Biochemist: What surface does this nanobody cover on its target, a bacterial J domain-containing protein?

The target sequence is: MGKENFIDYYEILQVSPGADREIIERAFRLLAKRYHPDNQHSGDASKFKILVEAYRALSDSEKRATYDNNTKGTDVHQNNIPFNAPQNRDPEAERRINQAILFIFYLARKRDAMKPGIGIVELEKLAALPEKELDFHIWYLKEKGWIQRLETGEFAITASGVDEVMEKNLILEKYHLLPSGNEFS

The starting nanobody is: QVQLVESGGGLVQPGGSLRLSCAASGFDIILYNMGWYRQAPGKQRELVARFTEFAPTKYADSVKGRFTISGDNAKNTVYLQMNSLKPEDTAVYYCNAEELLLEYYPNGENYWGQGTQVTVSS

Folding the sequences together gives this model.
Amino acid sequence: MGKENFIDYYEILQVSPGADREIIERAFRLLAKRYHPDNQHSGDASKFKILVEAYRALSDSEKRATYDNNTKGTDVHQNNIPFNAPQNRDPEAERRINQAILFIFYLARKRDAMKPGIGIVELEKLAALPEKELDFHIWYLKEKGWIQRLETGEFAITASGVDEVMEKNLILEKYHLLPSGNEFS
Amino acid sequence: QVQLVESGGGLVQPGGSLRLSCAASGFDIILYNMGWYRQAPGKQRELVARFTEFAPTKYADSVKGRFTISGDNAKNTVYLQMNSLKPEDTAVYYCNAEELLLEYYPNGENYWGQGTQVTVSS
């Protein structure tokens, strides 16, 4: 079981931890253009995501100070992580996440009905949600009978789940949970 | 705290030009896909142009060659230069800011301005 360690945002941006704001911005601009998903030669949605997160954390002096303090000595587990159950999430947002995840499984089955499974690691990437947050949504979709666990340990949409996608006319426009590219047509 | 303020709308004759501005506060436009949308009375809101410096600009077919979107990160402002205006360009124009990662994450933020009226008539 791999450990989720801190992400070194200075390493991501290829700058020194002592870099000033101007250097950080210039590095971000160069790398973001290179890895933007629409760049057919070097685009990479995963790299672009982490790059944007790095810049968001380091471009504001208050956020940067918080990041630097929390990652001092590279031990991110020592900060005060305010882990309360997420009780303020709008139920409508939860419903949209359920629908987006179900749609991911629908696309997988549609692409290859004989190999419809998605593992939890791949689902984290496709949905851009950590496994802990996915647990609620996976439980719900299973209890509705819309996905099922395969012998491989992967999950796959059921015929009932396909019916739900079709009946609700689900659309992924506002939730681009797949890597950029031509995976939707 | 987050605010998009459009300006530059008005009444113009066919063939004329206008320049719309969208000043952003409370966030850095470099982290957003900035866009202009328009809505004519009785019609659906439609995309006019979208801008990020990291990818090619997108335009609606109806405005290609006539409209140009651009950004100025130092002023945290996005512009829409509208040339060769036609009566069918008459609409309320809305500035939109969508987080660069919204297309990949369901919890991203999406902001709208209040709109500015553009009227093209003689």

Structural biologist: A mostly helical patch, where the target's F28, F48, V52 and Y55 offer hydrophobic surface among the positively charged R29, K49 and R56, with H36 and D38 in a loop alongside. All three of the nanobody's binding loops, the CDRs, reach it. Numbering runs sequentially along each chain, with no antibody scheme. The structures and binding outcomes here are all predictions, with no measured affinities behind them.

Biochemist: Each mutant is built on the best design so far and compared with it. If we make I30R, L102R and E103Q in the binder, do we lose affinity?

Structural biologist: Yes, predicted affinity falls. I30 in CDR1 rests against the target's F28, R29 and Y55, while the two CDR3 residues make little or no contact. Arginine at 30 would bring positive charge close to R29, a plausible problem, but the mutant has no reliable pose to check that against.

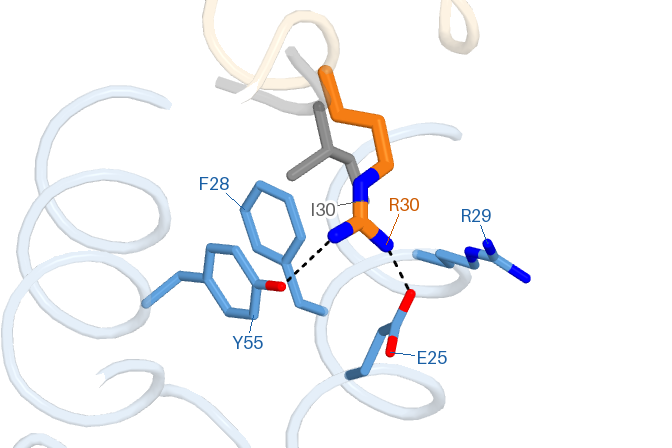
I30R near target E25, F28, R29 and Y55, with the old side chain gray, the new one orange and target residues blue. Only one of the repeated predictions is pictured each time, with dashes for its possible hydrogen bonds; the discussion ignores those that don't recur across predictions.

Biochemist: With F54H, E103N and Y105W, would the binder hold the target more firmly?

Structural biologist: No, less firmly, by prediction. F54 in CDR2 lies against the target's F28, R29, A32, K33 and H36, and Y105 in CDR3 leans on its K49. The smaller, more polar histidine may fill F54's place poorly, though the new placement is uncertain and the mutations can't be separated.

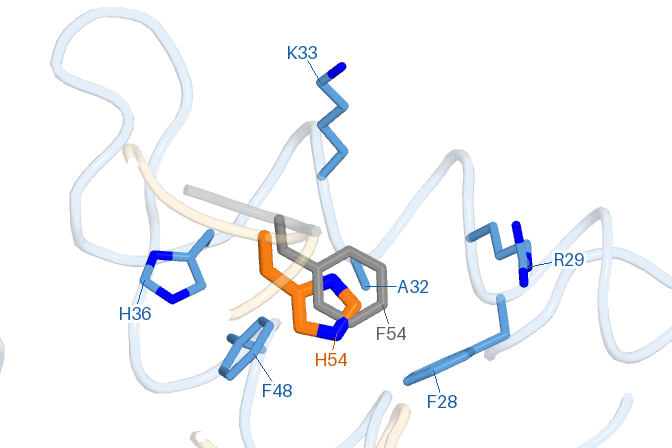
F54H overlaid on the earlier pose, with target F28, R29, A32, K33 and H36.

Biochemist: Sort D28S, L31R and L100A into one of three bins: stronger binder, weaker binder, or no change.

Structural biologist: A weaker predicted binder, with no dependable pose. D28 only grazes the target, but L31 in CDR1 covers its F28, Y55 and R56, and L100 in CDR3 meets its F48. Adding charge at one leucine and truncating the other probably sacrifices hydrophobic packing in both loops.

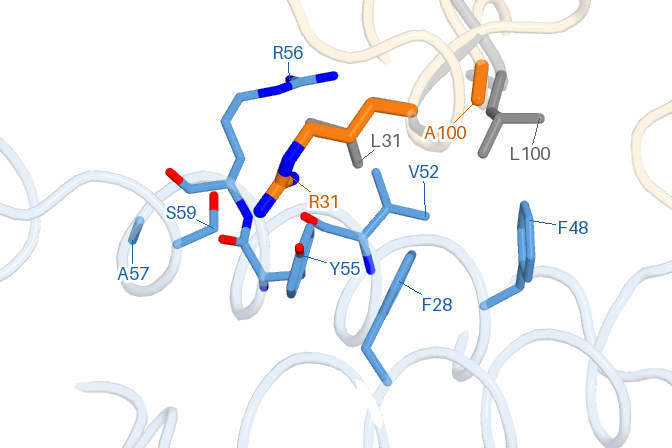
L31R and L100A overlaid on the earlier pose, with target F28, F48, Y55 and R56.

Biochemist: Would you expect I30V, E103S and Y104L to loosen the binder's hold?

Structural biologist: Yes, it is expected to loosen. Valine is a carbon smaller than isoleucine and may reach the target's F28 and Y55 less well. E103 has no lasting contact, and Y104 only brushes the target's P37, A45 and S180. With the new pose unresolved, the cause stays open.

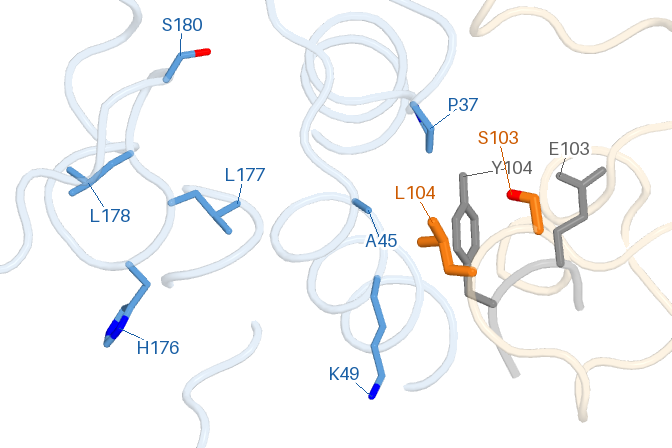
Y104L and E103S with target P37, A45, K49 and S180.

Biochemist: Do we lose affinity with E99N, Y104V and Y105R?

Structural biologist: Yes, computed affinity drops, and the binding mode is unclear. In CDR3, E99 just reaches the target's R56, and Y105 packs against its K49. Removing an acid and adding an arginine could be unwelcome beside those positive residues. We still have the starting design.

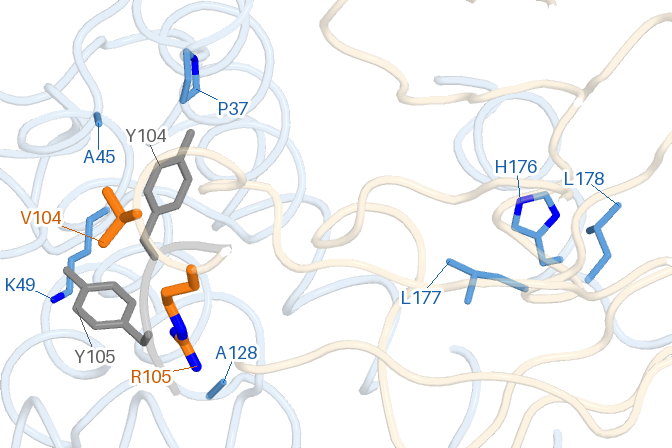
Y104V and Y105R with target P37, A45 and K49.

Biochemist: Would I30L, E99Y and G108A give a firmer hold?

Structural biologist: Yes, a far firmer one in the prediction. Where E99 hardly met the target, Y99 lies against its V52 and R56 and hydrogen-bonds to R56. Tyrosine suits such a spot, with a ring for packing and a hydroxyl for polar partners. L30 keeps the target's R29 and Y55 and trades its F28 for E25, while A108 makes no stable contact.

The pose also shifts: the binder's D28 now packs against and hydrogen-bonds to the target's Y55, and the binder's L101 reaches the target's E53. Y99 is a tempting explanation, but nothing isolates it. All three mutations carry forward in the best design so far.

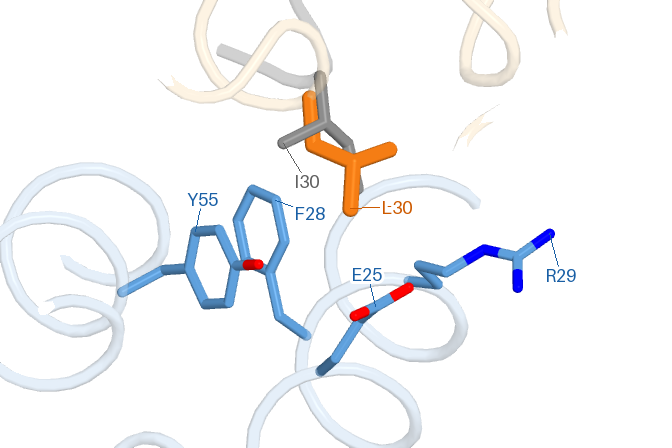
I30L with target E25, F28, R29 and Y55.

Biochemist: Which bin for E53D, L100I and L101V: stronger, weaker or unchanged?

Structural biologist: Much weaker, as modelled, with no trustworthy pose. The binder's E53 in CDR2 forms a salt bridge with the target's R29, which the shorter aspartate may struggle to reach. L100 and L101 together cover the target's F48 and V52, so reshaping one and shrinking the other may also spoil that fit.

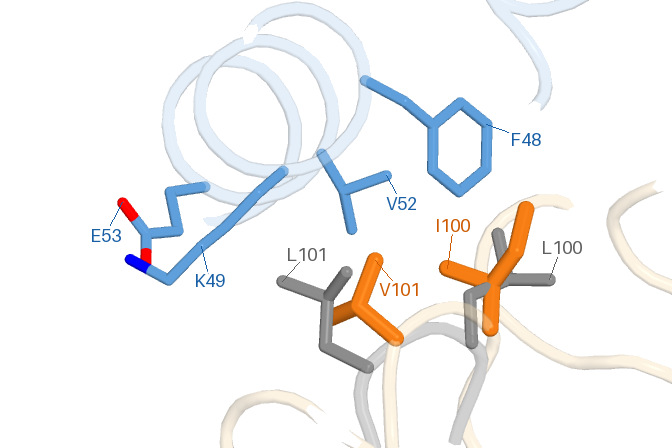
L101V and L100I overlaid on the earlier pose, with target F48, K49, V52 and E53.

Biochemist: Should L101I, L102R and N107D loosen the hold?

Structural biologist: No, they are predicted to tighten it. I101 touches the same target residues as L101 did, F48, K49, V52 and E53, and positions 102 and 107 have no persistent contact before or after. The contacts therefore don't explain the gain, although a change in the shape of CDR3 might. This becomes the best design so far, with all three mutations kept.

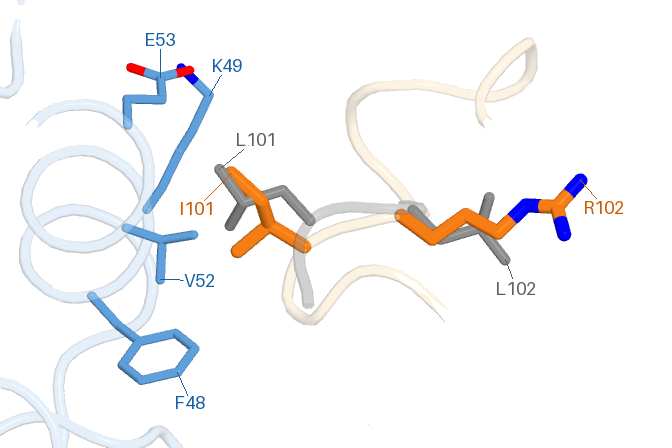
L101I and L102R, with the old binder overlaid on the new pose, beside target F48, K49, V52 and E53.

Biochemist: If we make D28S, F54P and L100P, does affinity suffer?

Structural biologist: Yes, predicted affinity falls steeply, and no clear pose emerges. The mutations remove the aspartate that bonds to the target's Y55, the ring against its R29 and A32, and the leucine on its F48 and V52. Proline also restricts the backbone, so two loops may be distorted.

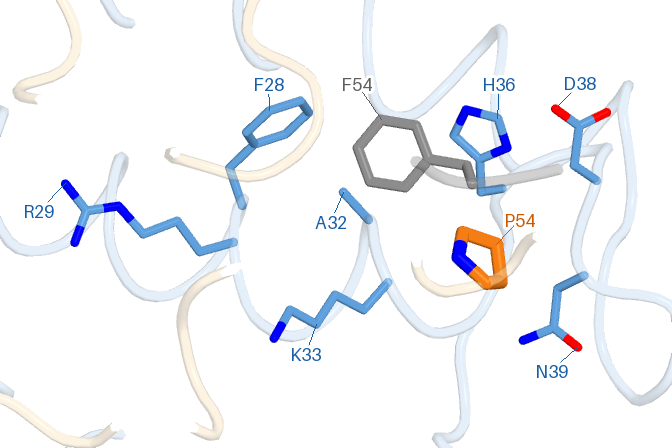
F54P with target F28, R29, A32, K33 and H36.

Biochemist: Would the binder grip more firmly with L100T, Y104N and Y111D?

Structural biologist: No, far less firmly, the prediction says. L100 sits on the target's F48 and V52, Y104 by now rests on its K49, and Y111 has no regular partner there. Small polar replacements would plausibly bury less hydrophobic surface, though their positions can't be established.

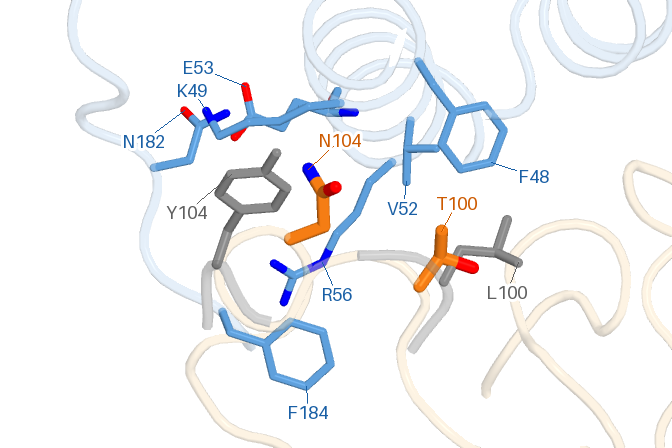
Y104N and L100T overlaid on the earlier pose, with target F48, K49 and V52.

Biochemist: Stronger, weaker or no change for E53I, Y104D and Y105F?

Structural biologist: Much weaker by computation, and the pose is in doubt. Isoleucine at binder position 53 cannot form the salt bridge to the target's R29. Y105 currently hydrogen-bonds to the target's own E53, and phenylalanine has no hydroxyl to offer. Aspartate at 104 might attract the target's K49, but it gives up the ring that packed there.

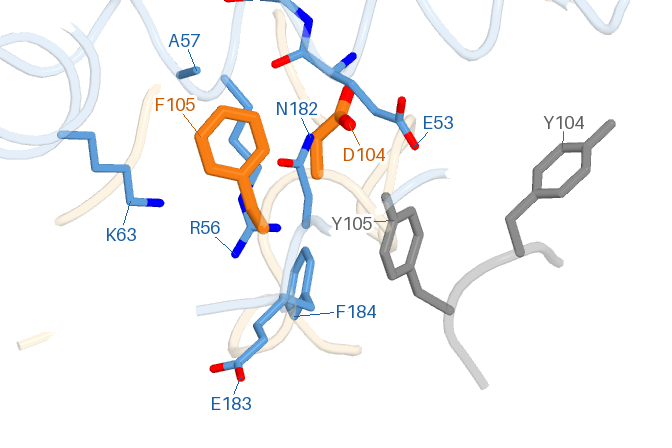
Y105F and Y104D overlaid on the earlier pose, with target E53, R56 and A57.

Biochemist: Would you expect L30Y, L31M and Y99S to loosen the hold?

Structural biologist: Yes, the modelled hold loosens greatly. L30 fits against the target's E25, R29 and Y55, where tyrosine may be too bulky, and L31 meets its Y55 and R56. Serine at 99 has little to replace the ring on the target's V52 and R56. These are inferences from the old contacts, since the new ones are uncertain.

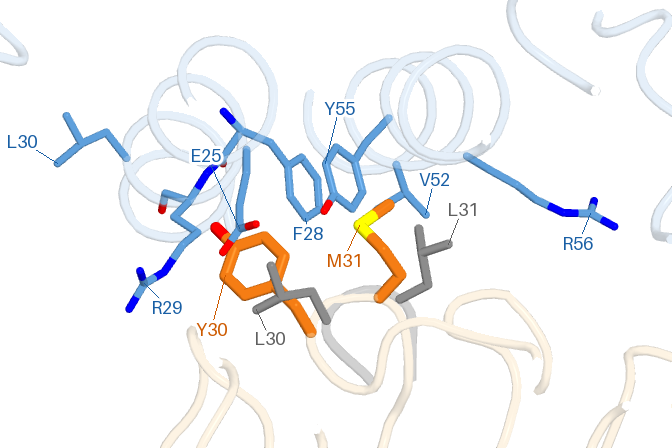
L31M and L30Y overlaid on the earlier pose, with target E25, R29, Y55 and R56.

Biochemist: Do E53L, F54I and Y105R cost us affinity?

Structural biologist: Yes, a great deal of predicted affinity, along with any definite pose. CDR2 gives up both the acid paired with the target's R29 and the broad ring beside it. Arginine at 105 could in principle pair with the target's E53, but any such benefit fails to rescue the combination.

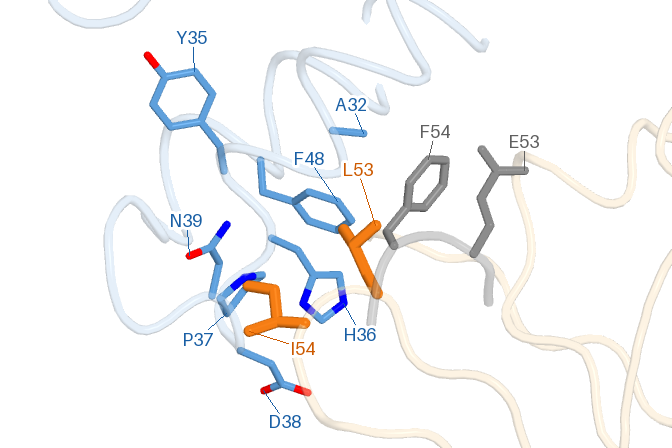
F54I and E53L overlaid on the earlier pose, with target A32, H36, D38 and F48.

Biochemist: With L100D, Y104S and Y105T, is the hold firmer?

Structural biologist: No, it is computed to be far weaker, with no settled placement. Aspartate at 100 would put a charge against the target's F48 and V52, where shedding water is likely to be costly. CDR3 also loses the tyrosines that meet the target's K49 and E53.

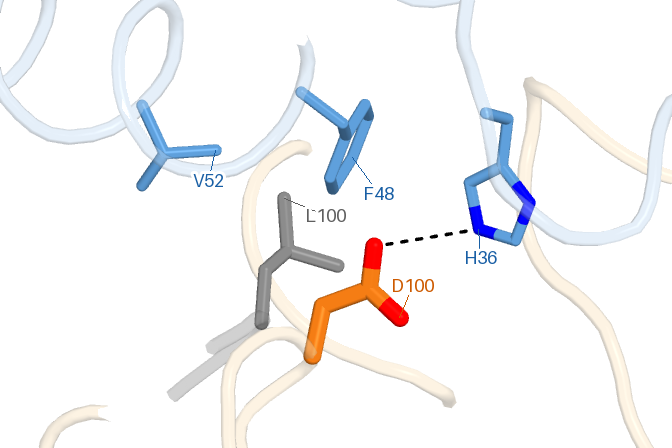
L100D with target H36, F48 and V52.

Biochemist: How would you sort D28N, Y32F and E109W?

Structural biologist: As a much weaker predicted binder, whose pose is unreliable. Of these binder residues only D28 has a steady contact, with the target's Y55, and asparagine may accept that hydrogen bond less well. Y32 and E109 could be supporting their loops, but the contacts alone don't account for so large a drop.

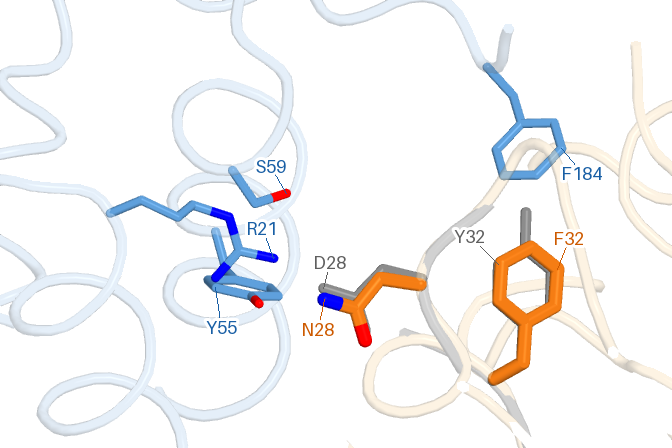
D28N and Y32F overlaid on the earlier pose, with target R21, Y55 and S59.

Biochemist: Would D28Y, L30S and Y32Q loosen the hold?

Structural biologist: Yes, sharply, according to the prediction. All three lie in CDR1, where D28 and L30 both engage the target's Y55. A bulky ring in place of the acid and a small polar group in place of the leucine could undo that arrangement, though no convincing pose is available to show it.

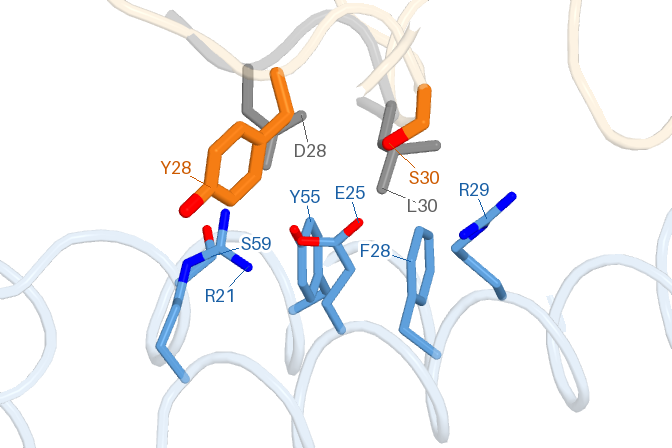
L30S and D28Y overlaid on the earlier pose, with target E25, R29 and Y55.

Biochemist: If we make Y99E, I101L and A108G, do we lose affinity?

Structural biologist: Yes, predicted affinity falls a long way. All three restore starting residues. E99 forms a salt bridge with the target's R56 but lacks the tyrosine's packing on V52 and R56. L101 keeps only the target's K49 and V52, the binder's L100 slips off V52, and position 108 still makes no lasting contact. Leucine at 101 reached further in an earlier design containing Y99, which suggests the ring helps seat the loop. Here, a new salt bridge apparently doesn't make up for lost packing.

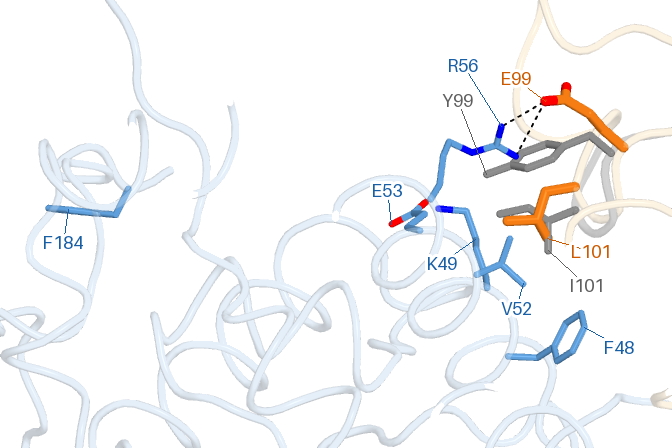
I101L and Y99E with target F48, K49, V52, E53 and R56.

Biochemist: Would L30I, A55G and Y99E make the binder hold on more firmly?

Structural biologist: No, much less firmly in the model, and without a credible pose. The tyrosine on the target's V52 and R56 goes again, the side chain against its Y55 changes shape, and glycine removes the methyl group that CDR2 rests on its H36. That fits a role for Y99 without proving one.

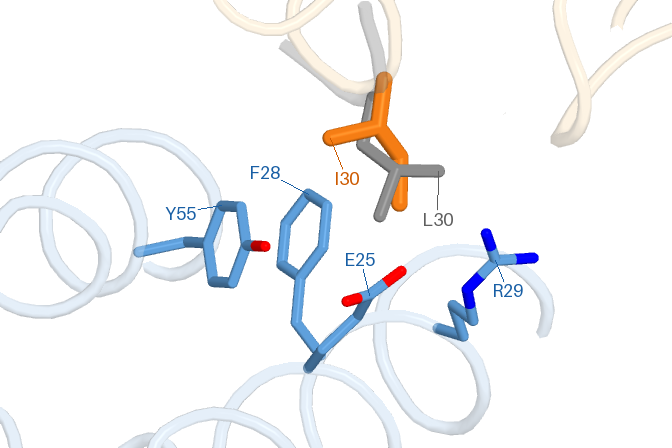
L30I with target E25, F28, R29 and Y55.

Biochemist: Which design comes out best overall?

Structural biologist: The one carrying I30L, E99Y, L101I, L102R, N107D and G108A. It is predicted to bind far better than the start, and its modelled interface is confident.

Its sequence is: QVQLVESGGGLVQPGGSLRLSCAASGFDILLYNMGWYRQAPGKQRELVARFTEFAPTKYADSVKGRFTISGDNAKNTVYLQMNSLKPEDTAVYYCNAEYLIREYYPDAENYWGQGTQVTVSS

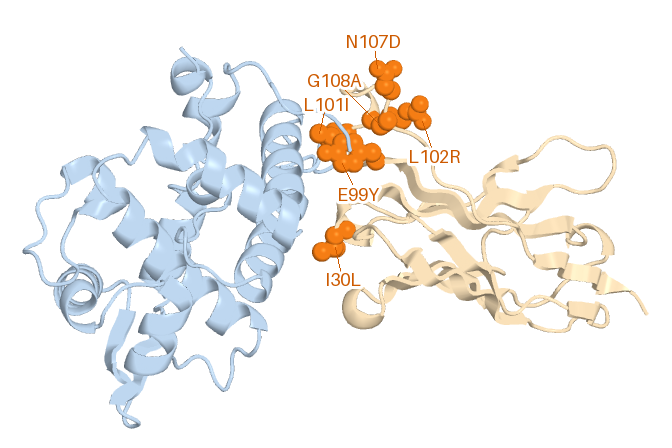
The final complex, with the target pale blue, the binder pale orange and side chains that differ from the start as orange spheres.

Biochemist: So what does this target want from a binder?

Structural biologist: The predictions favor hydrophobic packing with a few well-placed polar partners. In CDR1, that means leucines at 30 and 31 around the target's Y55, and D28 to hydrogen-bond to it. In CDR2, they favor glutamate at 53 for the target's R29, a phenylalanine at 54 spanning its F28, R29, A32, K33 and H36, and alanine at 55 against H36. In CDR3, they favor tyrosine at 99 over the target's V52 and R56, aliphatic L100 and I101 on its F48 and V52, and tyrosines at 104 and 105 for its K49 and E53.

They disfavor combinations that shrink those hydrophobic side chains, replace them with charged groups or proline, or remove the acids at binder positions 28 and 53. Because every mutant changes several residues, these preferences are firmer as a pattern than at any single position.